Student: How can an antibody grip a mostly helical surface where leucine, valine and tyrosine side chains lie among lysines, arginine and aspartates? It has to cover greasy patches without burying unpaired charges. The target is a YlxP-like protein from Thermotogota.

Target sequence: MSVGVVSLRVRLFGVRSLKEKRGILKRLMNDLRKKYNISISEVGAHDSKSFFEIGIAMVNTDRAVIERVFDSIIDYLDLYPGMEVEEIEREVW

Starting antibody Fv: VH: QVQLVQSGAEVKKPGASVKVSCKASGYTFTDYPIHWVRQAPGQGLEWMGYIDAGKDKTKYNEKFKGKATMTSDTSASTAYMELSSLRSDDTAVYYCARFQNIDHDFAYWGQGTTVTVSS VL: DIVMTQSPSTLSASVGDRVTITCKASQSILKVLAWYQQKPGKAPKLLISDASTLQSGVPSRFSGSGSGTEFTLTISSLQPDDFATYFCQQGLNSPLTFGQGTKLEIK

The two are predicted to dock like this:
Amino acid sequence: MSVGVVSLRVRLFGVRSLKEKRGILKRLMNDLRKKYNISISEVGAHDSKSFFEIGIAMVNTDRAVIERVFDSIIDYLDLYPGMEVEEIEREVW
Amino acid sequence: QVQLVQSGAEVKKPGASVKVSCKASGYTFTDYPIHWVRQAPGQGLEWMGYIDAGKDKTKYNEKFKGKATMTSDTSASTAYMELSSLRSDDTAVYYCARFQNIDHDFAYWGQGTTVTVSS
Amino acid sequence: DIVMTQSPSTLSASVGDRVTITCKASQSILKVLAWYQQKPGKAPKLLISDASTLQSGVPSRFSGSGSGTEFTLTISSLQPDDFATYFCQQGLNSPLTFGQGTKLEIK
Repeated sequence: MSVGVVSLRVRLFGVRSLKEKRGILKRLMNDLRKKYNISISEVGAHDSKSFFEIGIAMVNTDRAVIERVFDSIIDYLDLYPGMEVEEIEREVW
Repeated sequence: QVQLVQSGAEVKKPGASVKVSCKASGYTFTDYPIHWVRQAPGQGLEWMGYIDAGKDKTKYNEKFKGKATMTSDTSASTAYMELSSLRSDDTAVYYCARFQNIDHDFAYWGQGTTVTVSS
Repeated sequence: DIVMTQSPSTLSASVGDRVTITCKASQSILKVLAWYQQKPGKAPKLLISDASTLQSGVPSRFSGSGSGTEFTLTISSLQPDDFATYFCQQGLNSPLTFGQGTKLEIK
């Protein structure tokens, strides 16, 4: 059994309010959770309308699968309109 | 209604280059990358990479680095792919395509551009 | 690169038949698999997302199943319009890769 965690910092462009940010983030986390069957939460930058930070956790029998899912999520975010993503930290064991 | 309209068929000699265009309409061009997919005669599909005009970013399948160059003109809502140093095995149909959303599958396709390389 | 392998390469069938096409991934792709239909001279058409989610406007006789490394596309009662080539595609990791195709021919 392998466990992985990753934290990501996401910069948002063109967001005008915290309400708008929260709506984007809620929809995004729900979509990612359904698609990848992961645990995901906002873990930082709660008061910024230009950034959010998310933490993601996953278990799998194969650590390579965990790594590929994290890479796919980063690609997903990188393709999302008005976002730039940076991986802060990743641990898979 | 999303549409991707490509430039017409091209016949080229080995060593030449060709630039295929893909004009997008029905959505905000900078919101979604344009991907390129090739299909050699009688063969399957190969993903070549994408250009994201909104983020000024490209990503290439390693197989096509040095062969393909992807650019865009945001004011014209048009993506381009240039193939350099053409060889006979570059003969294929080249498609532009877009994801439905960000789900990594292609809901929208151009009609394809046939590039024929013959001596 | 994740290699996608389809079987059979060619399938002959009659109108009304139930047909099954399989797709194998060289590594687990979870459910991140799409199915496409392509007719001669036309661009591919997306039929199924995420292994089993039928796209809008696609007839209900099409269905998909599977996860991990093995996936199937099933046409429950073949119609004349269904004679085409079918491709699977994994969307989990770059480079995105396609199966080699299955040509479905009229018997």

Tutor: Every structure and binding outcome here is a computational estimate, and none has been measured. Binder residues carry VH or VL, and all others are the target's. Numbering is sequential along each chain, with no antibody scheme applied.

Student: Is binding lost with VL L92F, in CDR-L3?

Tutor: No, it's predicted to be preserved. Leucine rests against S72 and hydrogen-bonds to it through its own backbone. Phenylalanine keeps both contacts and reaches Y36, R68 and V69. However, VH contacts with P81, L79 and K35 drop away, which may cancel the gain. The starting design remains the running best.

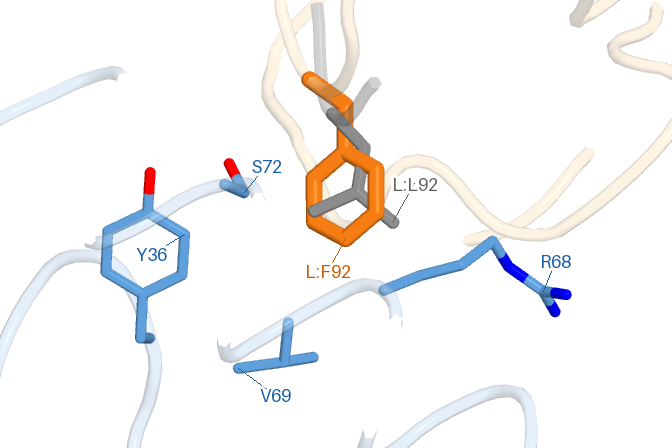
VL L92F, with the old side chain gray, the new one orange, and target Y36, R68, V69 and S72 blue. The close-ups each come from a single predicted structure, whose polar contacts are dashed; only those that persist from model to model count as bonds in the text.

Student: Would VH K57N, in CDR-H2, be a step backward?

Tutor: Yes, predicted binding worsens sharply. Lysine forms a salt bridge with D78, which the shorter, neutral asparagine cannot replace. The mutant has no reliable pose, so blaming that lost pairing is an inference.

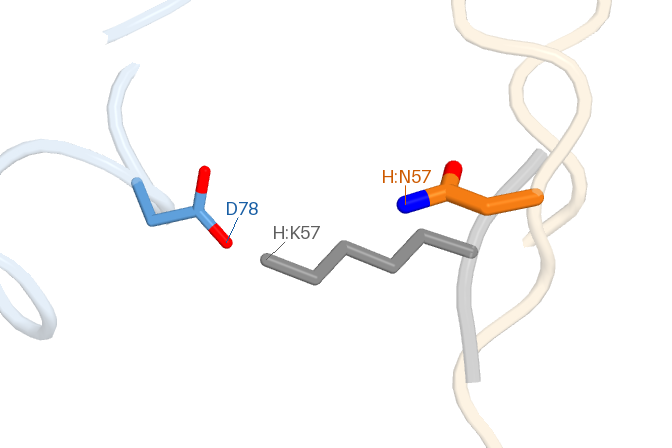
VH K57N beside target D78.

Student: Could VL L30I, in CDR-L1, weaken the interaction?

Tutor: Unlikely; it should stay similar. Both isomers lie against V69. VL K31 picks up contacts with K34 and K35, while CDR-H3 gives up contacts with L79 and K35. It looks like an even trade, and leucine stays.

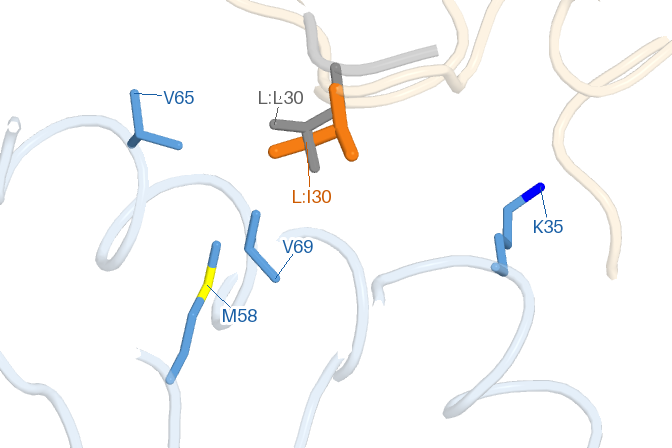
VL L30I with target K35, M58, V65 and V69.

Student: I'm thinking about VH D103Q, in CDR-H3. Worth it?

Tutor: Probably not; binding is predicted to fall steeply. The aspartate's backbone hydrogen-bonds to K35. Glutamine has the same backbone, so the missing negative charge near that lysine may be the trouble, but this design can't be placed with confidence.

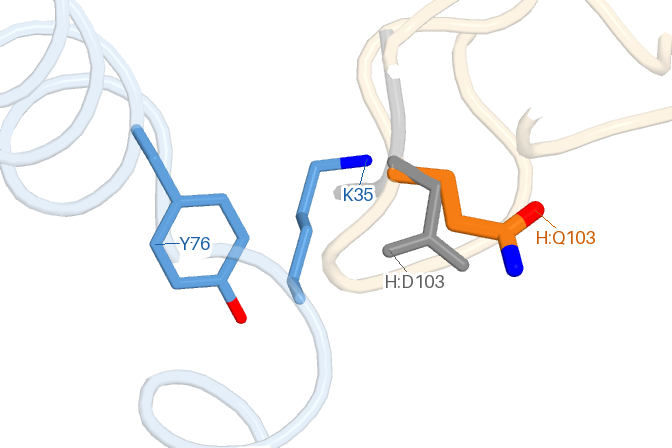
VH D103Q near target K35 and Y76.

Student: Is binding lost with VH K55L, in CDR-H2?

Tutor: Yes, modelled binding declines. Lysine hydrogen-bonds to the backbone of D78, Y80 and M83, a good role for an ammonium group among carbonyl oxygens. Leucine's side chain cannot donate such bonds, and it settles against F13, G82 and M83 in a shifted pose. That packing apparently doesn't repay the loss.

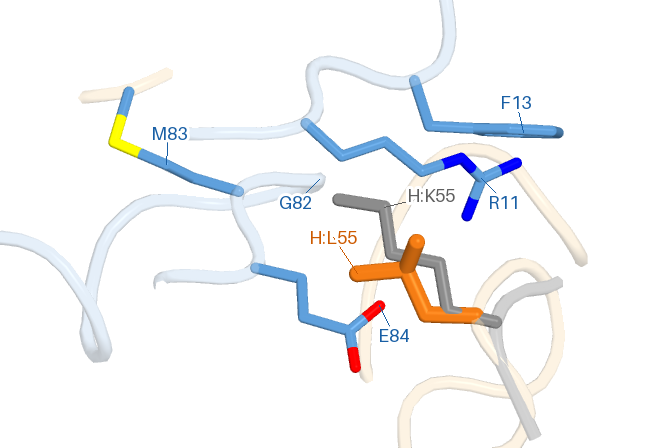
VH K55L near target F13, G82 and M83, with the old binder laid onto the new pose.

Student: Would VH P33K, in CDR-H1, set this binder back?

Tutor: Yes, binding is expected to worsen. Proline sits against L79, whereas lysine hydrogen-bonds to the backbone of D78. The pose moves, and VH K55 loses its bonds to D78 and Y80. The new polar contact seems to come at the expense of an established arrangement.

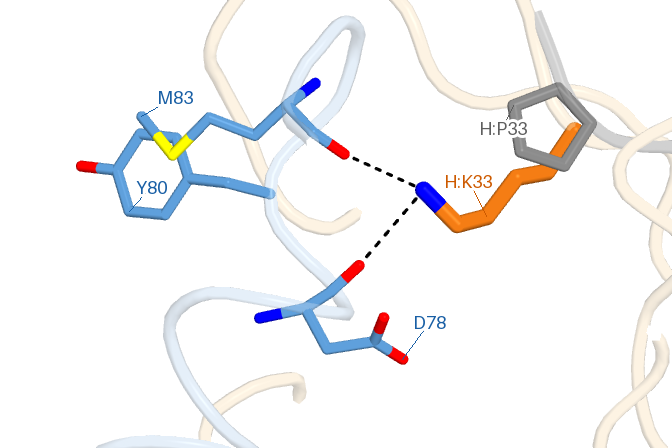
VH P33K with target D78, Y80 and M83, the old binder superimposed on the new pose.

Student: Could VL L30K weaken the interaction?

Tutor: Yes, it likely weakens it greatly. Leucine touches V69, and with lysine no trustworthy pose emerges. Since isoleucine is tolerated, I infer that this spot suits a hydrocarbon and resists a charge.

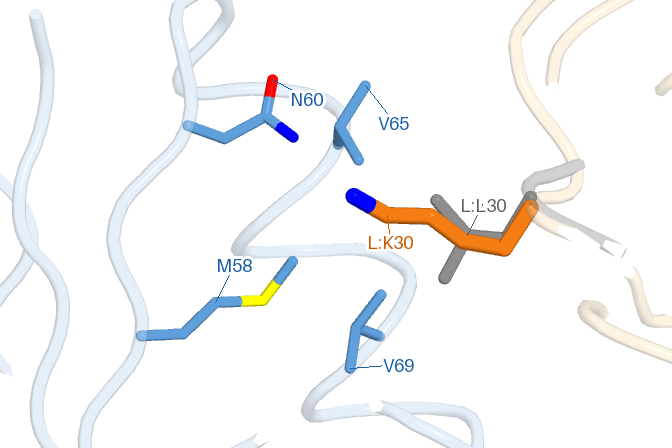
VL L30K laid onto the earlier pose, near target M58, N60, V65 and V69.

Student: What about VH H104M, in CDR-H3? Worth it?

Tutor: Probably, yes. A gain in binding is predicted. Histidine only grazes Y36, S72, Y76 and L79, while methionine packs against L79. A flexible, nonpolar chain plausibly fits this hydrophobic patch better than a polar ring. VH I102 loses touch with L79, but VH Y32 meets P81 and VL L30 meets Y36. This design becomes the running best.

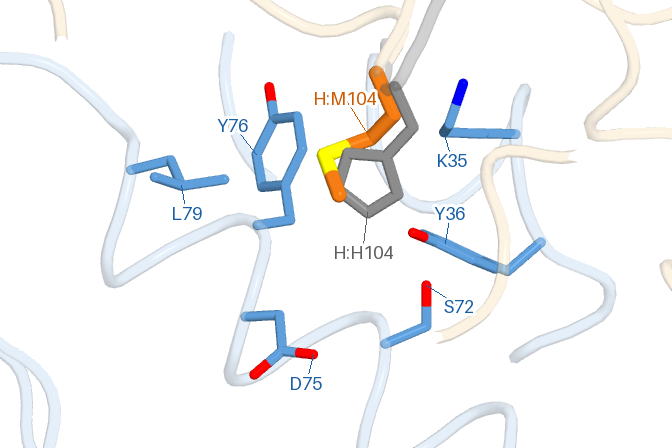
VH H104M among target Y36, S72, Y76 and L79.

Student: Is binding lost with VL Q27W, in CDR-L1?

Tutor: Yes, it's predicted to decline. Glutamine both touches R68 and hydrogen-bonds to it. Tryptophan keeps only the packing, and the backbone bond from VL S28 to R68 goes too. The arginine seems to need hydrogen-bond acceptors more than an aromatic face.

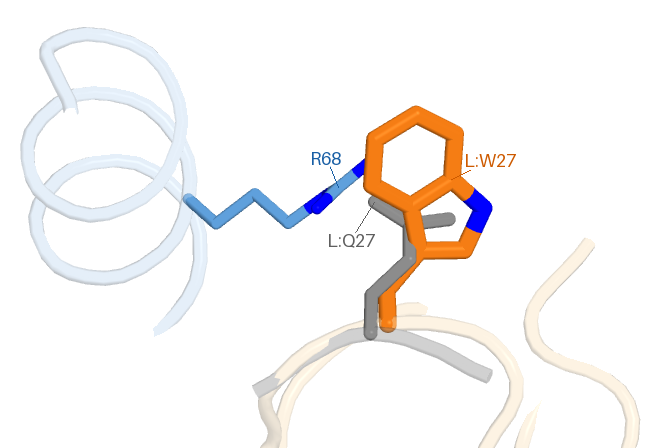
VL Q27W beside target R68.

Student: Would VL L92M be a step backward?

Tutor: No, the prediction is more like standing still. Methionine trades leucine's packing against Y36 and S72 for R68 and V69, and the backbone bond to S72 survives. With no clear benefit, the mutation isn't kept.

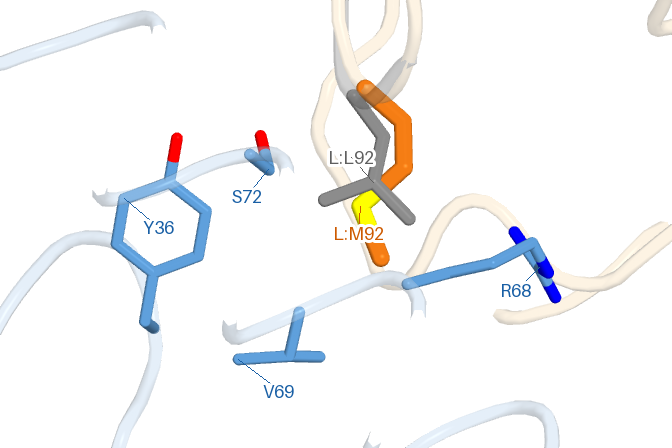
VL L92M with target Y36, R68, V69 and S72.

Student: Could VL N93Q, next door, weaken the interaction?

Tutor: Yes, likely by a lot. Asparagine hydrogen-bonds to both the backbone and the side chain of R68. Glutamine still touches R68 but makes neither bond. The amide is the same, so one extra methylene probably carries it out of position.

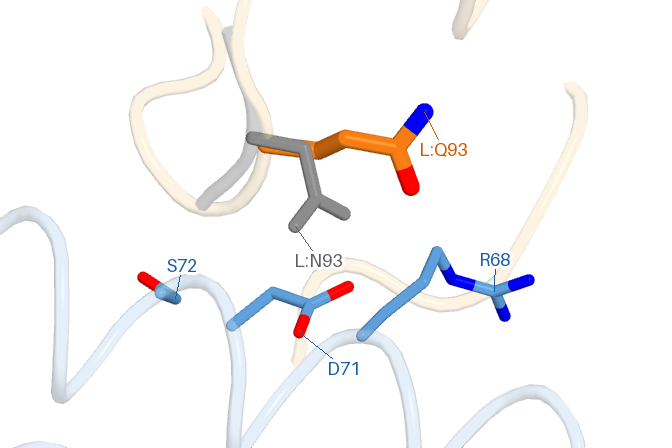
VL N93Q near target R68, D71 and S72.

Student: I'm thinking about VH I102G, in CDR-H3. Worth it?

Tutor: Probably, yes. Binding is predicted to improve. Isoleucine leans on Y76, while glycine hardly reaches Y76 or K35, so the contacts don't explain the gain. Glycine might relieve crowding or let the loop bend more easily. The mutation joins VH H104M in the running best.

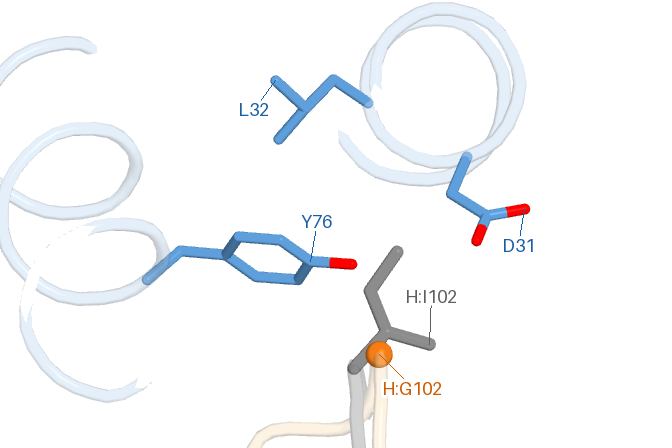
VH I102G with target D31, L32 and Y76.

Student: Is binding lost with VH D52Y, in CDR-H2?

Tutor: No, it should be preserved. Aspartate only brushes D78. Tyrosine reaches L79, but VH P33 loses its contact there, so one partner seems simply to replace another. The running best is unchanged.

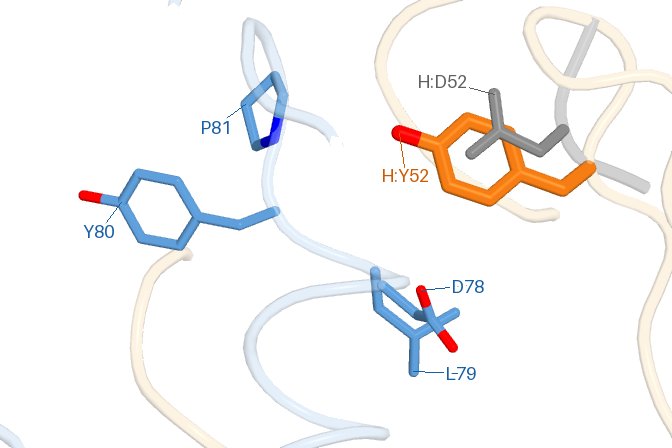
VH D52Y beside target D78, L79, Y80 and P81.

Student: Would VL V32F, in CDR-L1, be a step backward?

Tutor: No, computed binding stays about level. Valine touches K35, and phenylalanine adds Y36. Meanwhile VL L30 loses Y36 and V69, and VH M104 loses L79. The larger ring appears to redistribute the packing, and valine is retained.

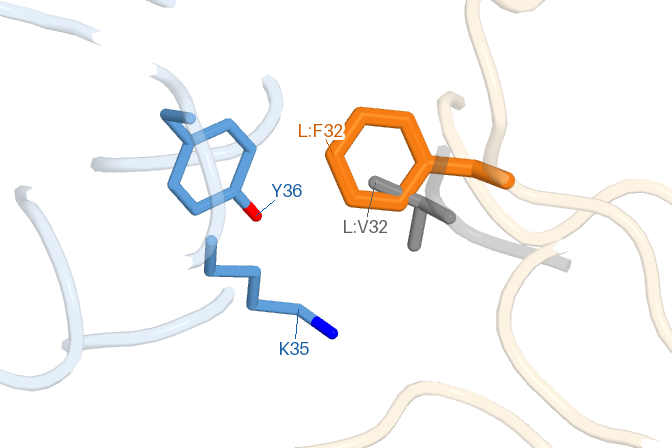
VL V32F with target K35 and Y36.

Student: Could VL L92F weaken the interaction on the present running best?

Tutor: Yes, here it likely does. Phenylalanine again contacts Y36, R68, V69 and S72, but leucine now reaches Y36 as well as S72, leaving less to add. The design also loses the salt bridge that VH D103 now makes with K35, the VL S28 bond to R68, and the VH D31 contact with P81. That may be why a mutation that is neutral in one background costs something in another.

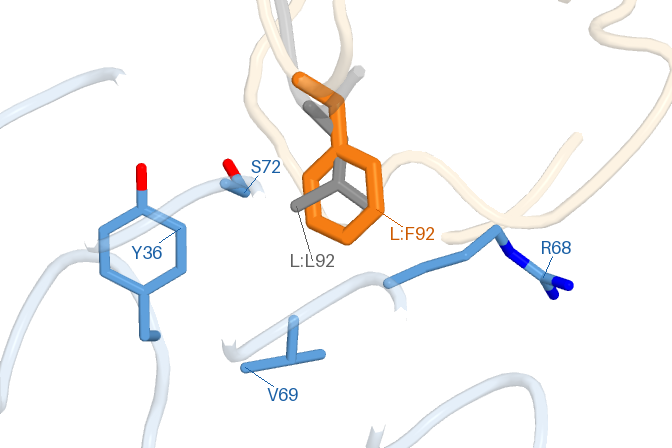
VL L92F among target Y36, R68, V69 and S72.

Student: Is VH D105S, in CDR-H3, worth making?

Tutor: Probably not; a large fall in binding is predicted. Neither residue has a lasting contact with the target, but neighboring VH M104 loses its packing against Y76. The aspartate may help shape the loop, though direct contacts don't explain so large a drop.

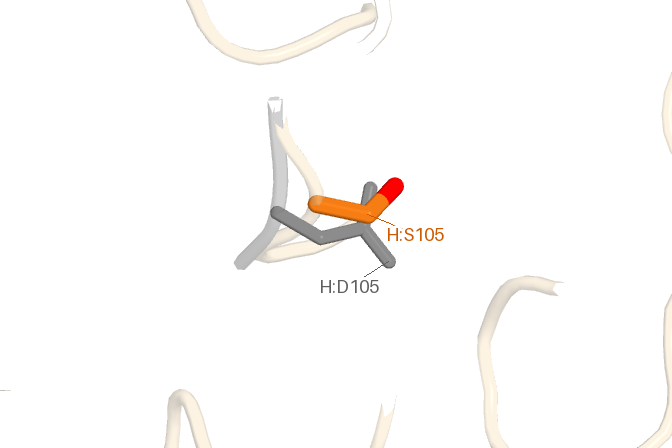
VH D105S, with the old binder laid onto the new pose and no target residue close enough to draw.

Student: Is binding lost with VH M104V?

Tutor: Yes, predicted binding declines heavily. Methionine spans Y76 and L79, whereas valine only skims K35, Y36 and Y76. VL K31 also loses K34 and K35, and new polar contacts with D75 and Y76 don't make up the difference. Being nonpolar seems insufficient here without methionine's reach.

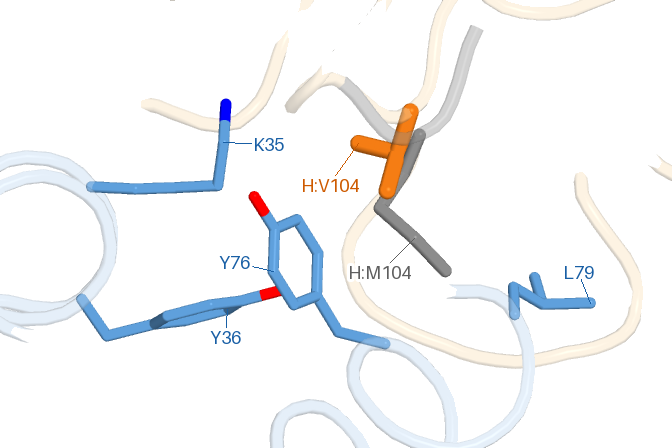
VH M104V near target K35, Y36, Y76 and L79.

Student: Would VH D103Y be a step backward?

Tutor: Yes, a big one in the prediction. The salt bridge to K35 gives way to a glancing touch, and VL K31 lets go of K34 and K35. Both glutamine and tyrosine fare badly here, which points to a need for the negative charge.

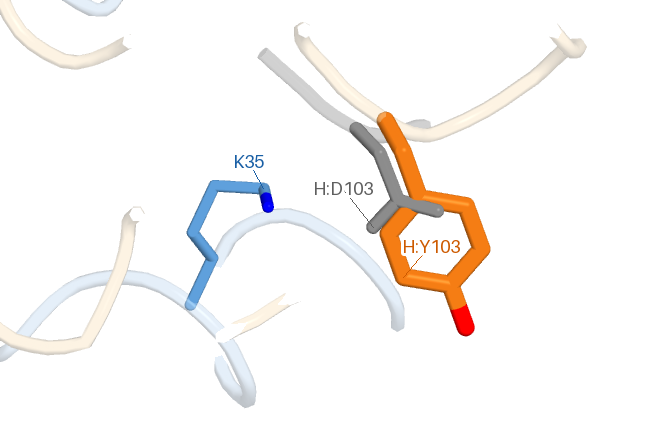
VH D103Y beside target K35.

Student: Which design comes out best overall?

Tutor: The one carrying VH H104M and VH I102G. It is predicted to bind far better than the start, and its interface is modelled with confidence.

Final design: VH: QVQLVQSGAEVKKPGASVKVSCKASGYTFTDYPIHWVRQAPGQGLEWMGYIDAGKDKTKYNEKFKGKATMTSDTSASTAYMELSSLRSDDTAVYYCARFQNGDMDFAYWGQGTTVTVSS VL: DIVMTQSPSTLSASVGDRVTITCKASQSILKVLAWYQQKPGKAPKLLISDASTLQSGVPSRFSGSGSGTEFTLTISSLQPDDFATYFCQQGLNSPLTFGQGTKLEIK

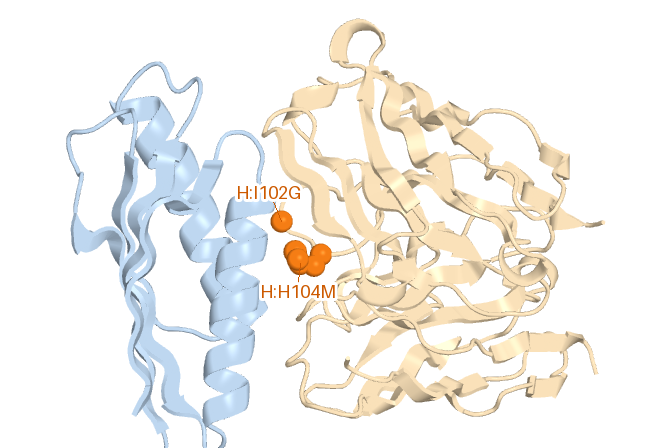
The whole final complex, target pale blue and binder pale orange, with the mutated positions VH G102 and VH M104 as orange spheres.

Student: So what does this target want from a binder?

Tutor: The predictions favor nonpolar cover surrounded by precisely placed polar groups. L79 is covered by VH P33, VH Y50, VH F99 and a long, flexible VH M104, which also reaches Y76. Nearby, they favor glycine over isoleucine at VH 102 and aspartate over serine at VH 105, possibly for loop shape. VL 30 suits an aliphatic residue against V69, and leucine suffices at VL 92.

Among the polar contacts, they favor an acid at VH 103, pairing with K35 alongside VL D50. Lysine suits VH 57, facing D78, and VH 55, facing the backbone of D78, Y80 and M83. R68 is best served by the amides of VL Q27 and VL N93, with the backbone of VL S28.

The predictions argue against neutralizing those charges at VH 55, 57 and 103, lengthening VL N93, putting lysine on the nonpolar contacts, or trading hydrogen bonds for bulk. Larger aromatics bring no expected gain in these designs, where each comes with contacts lost elsewhere.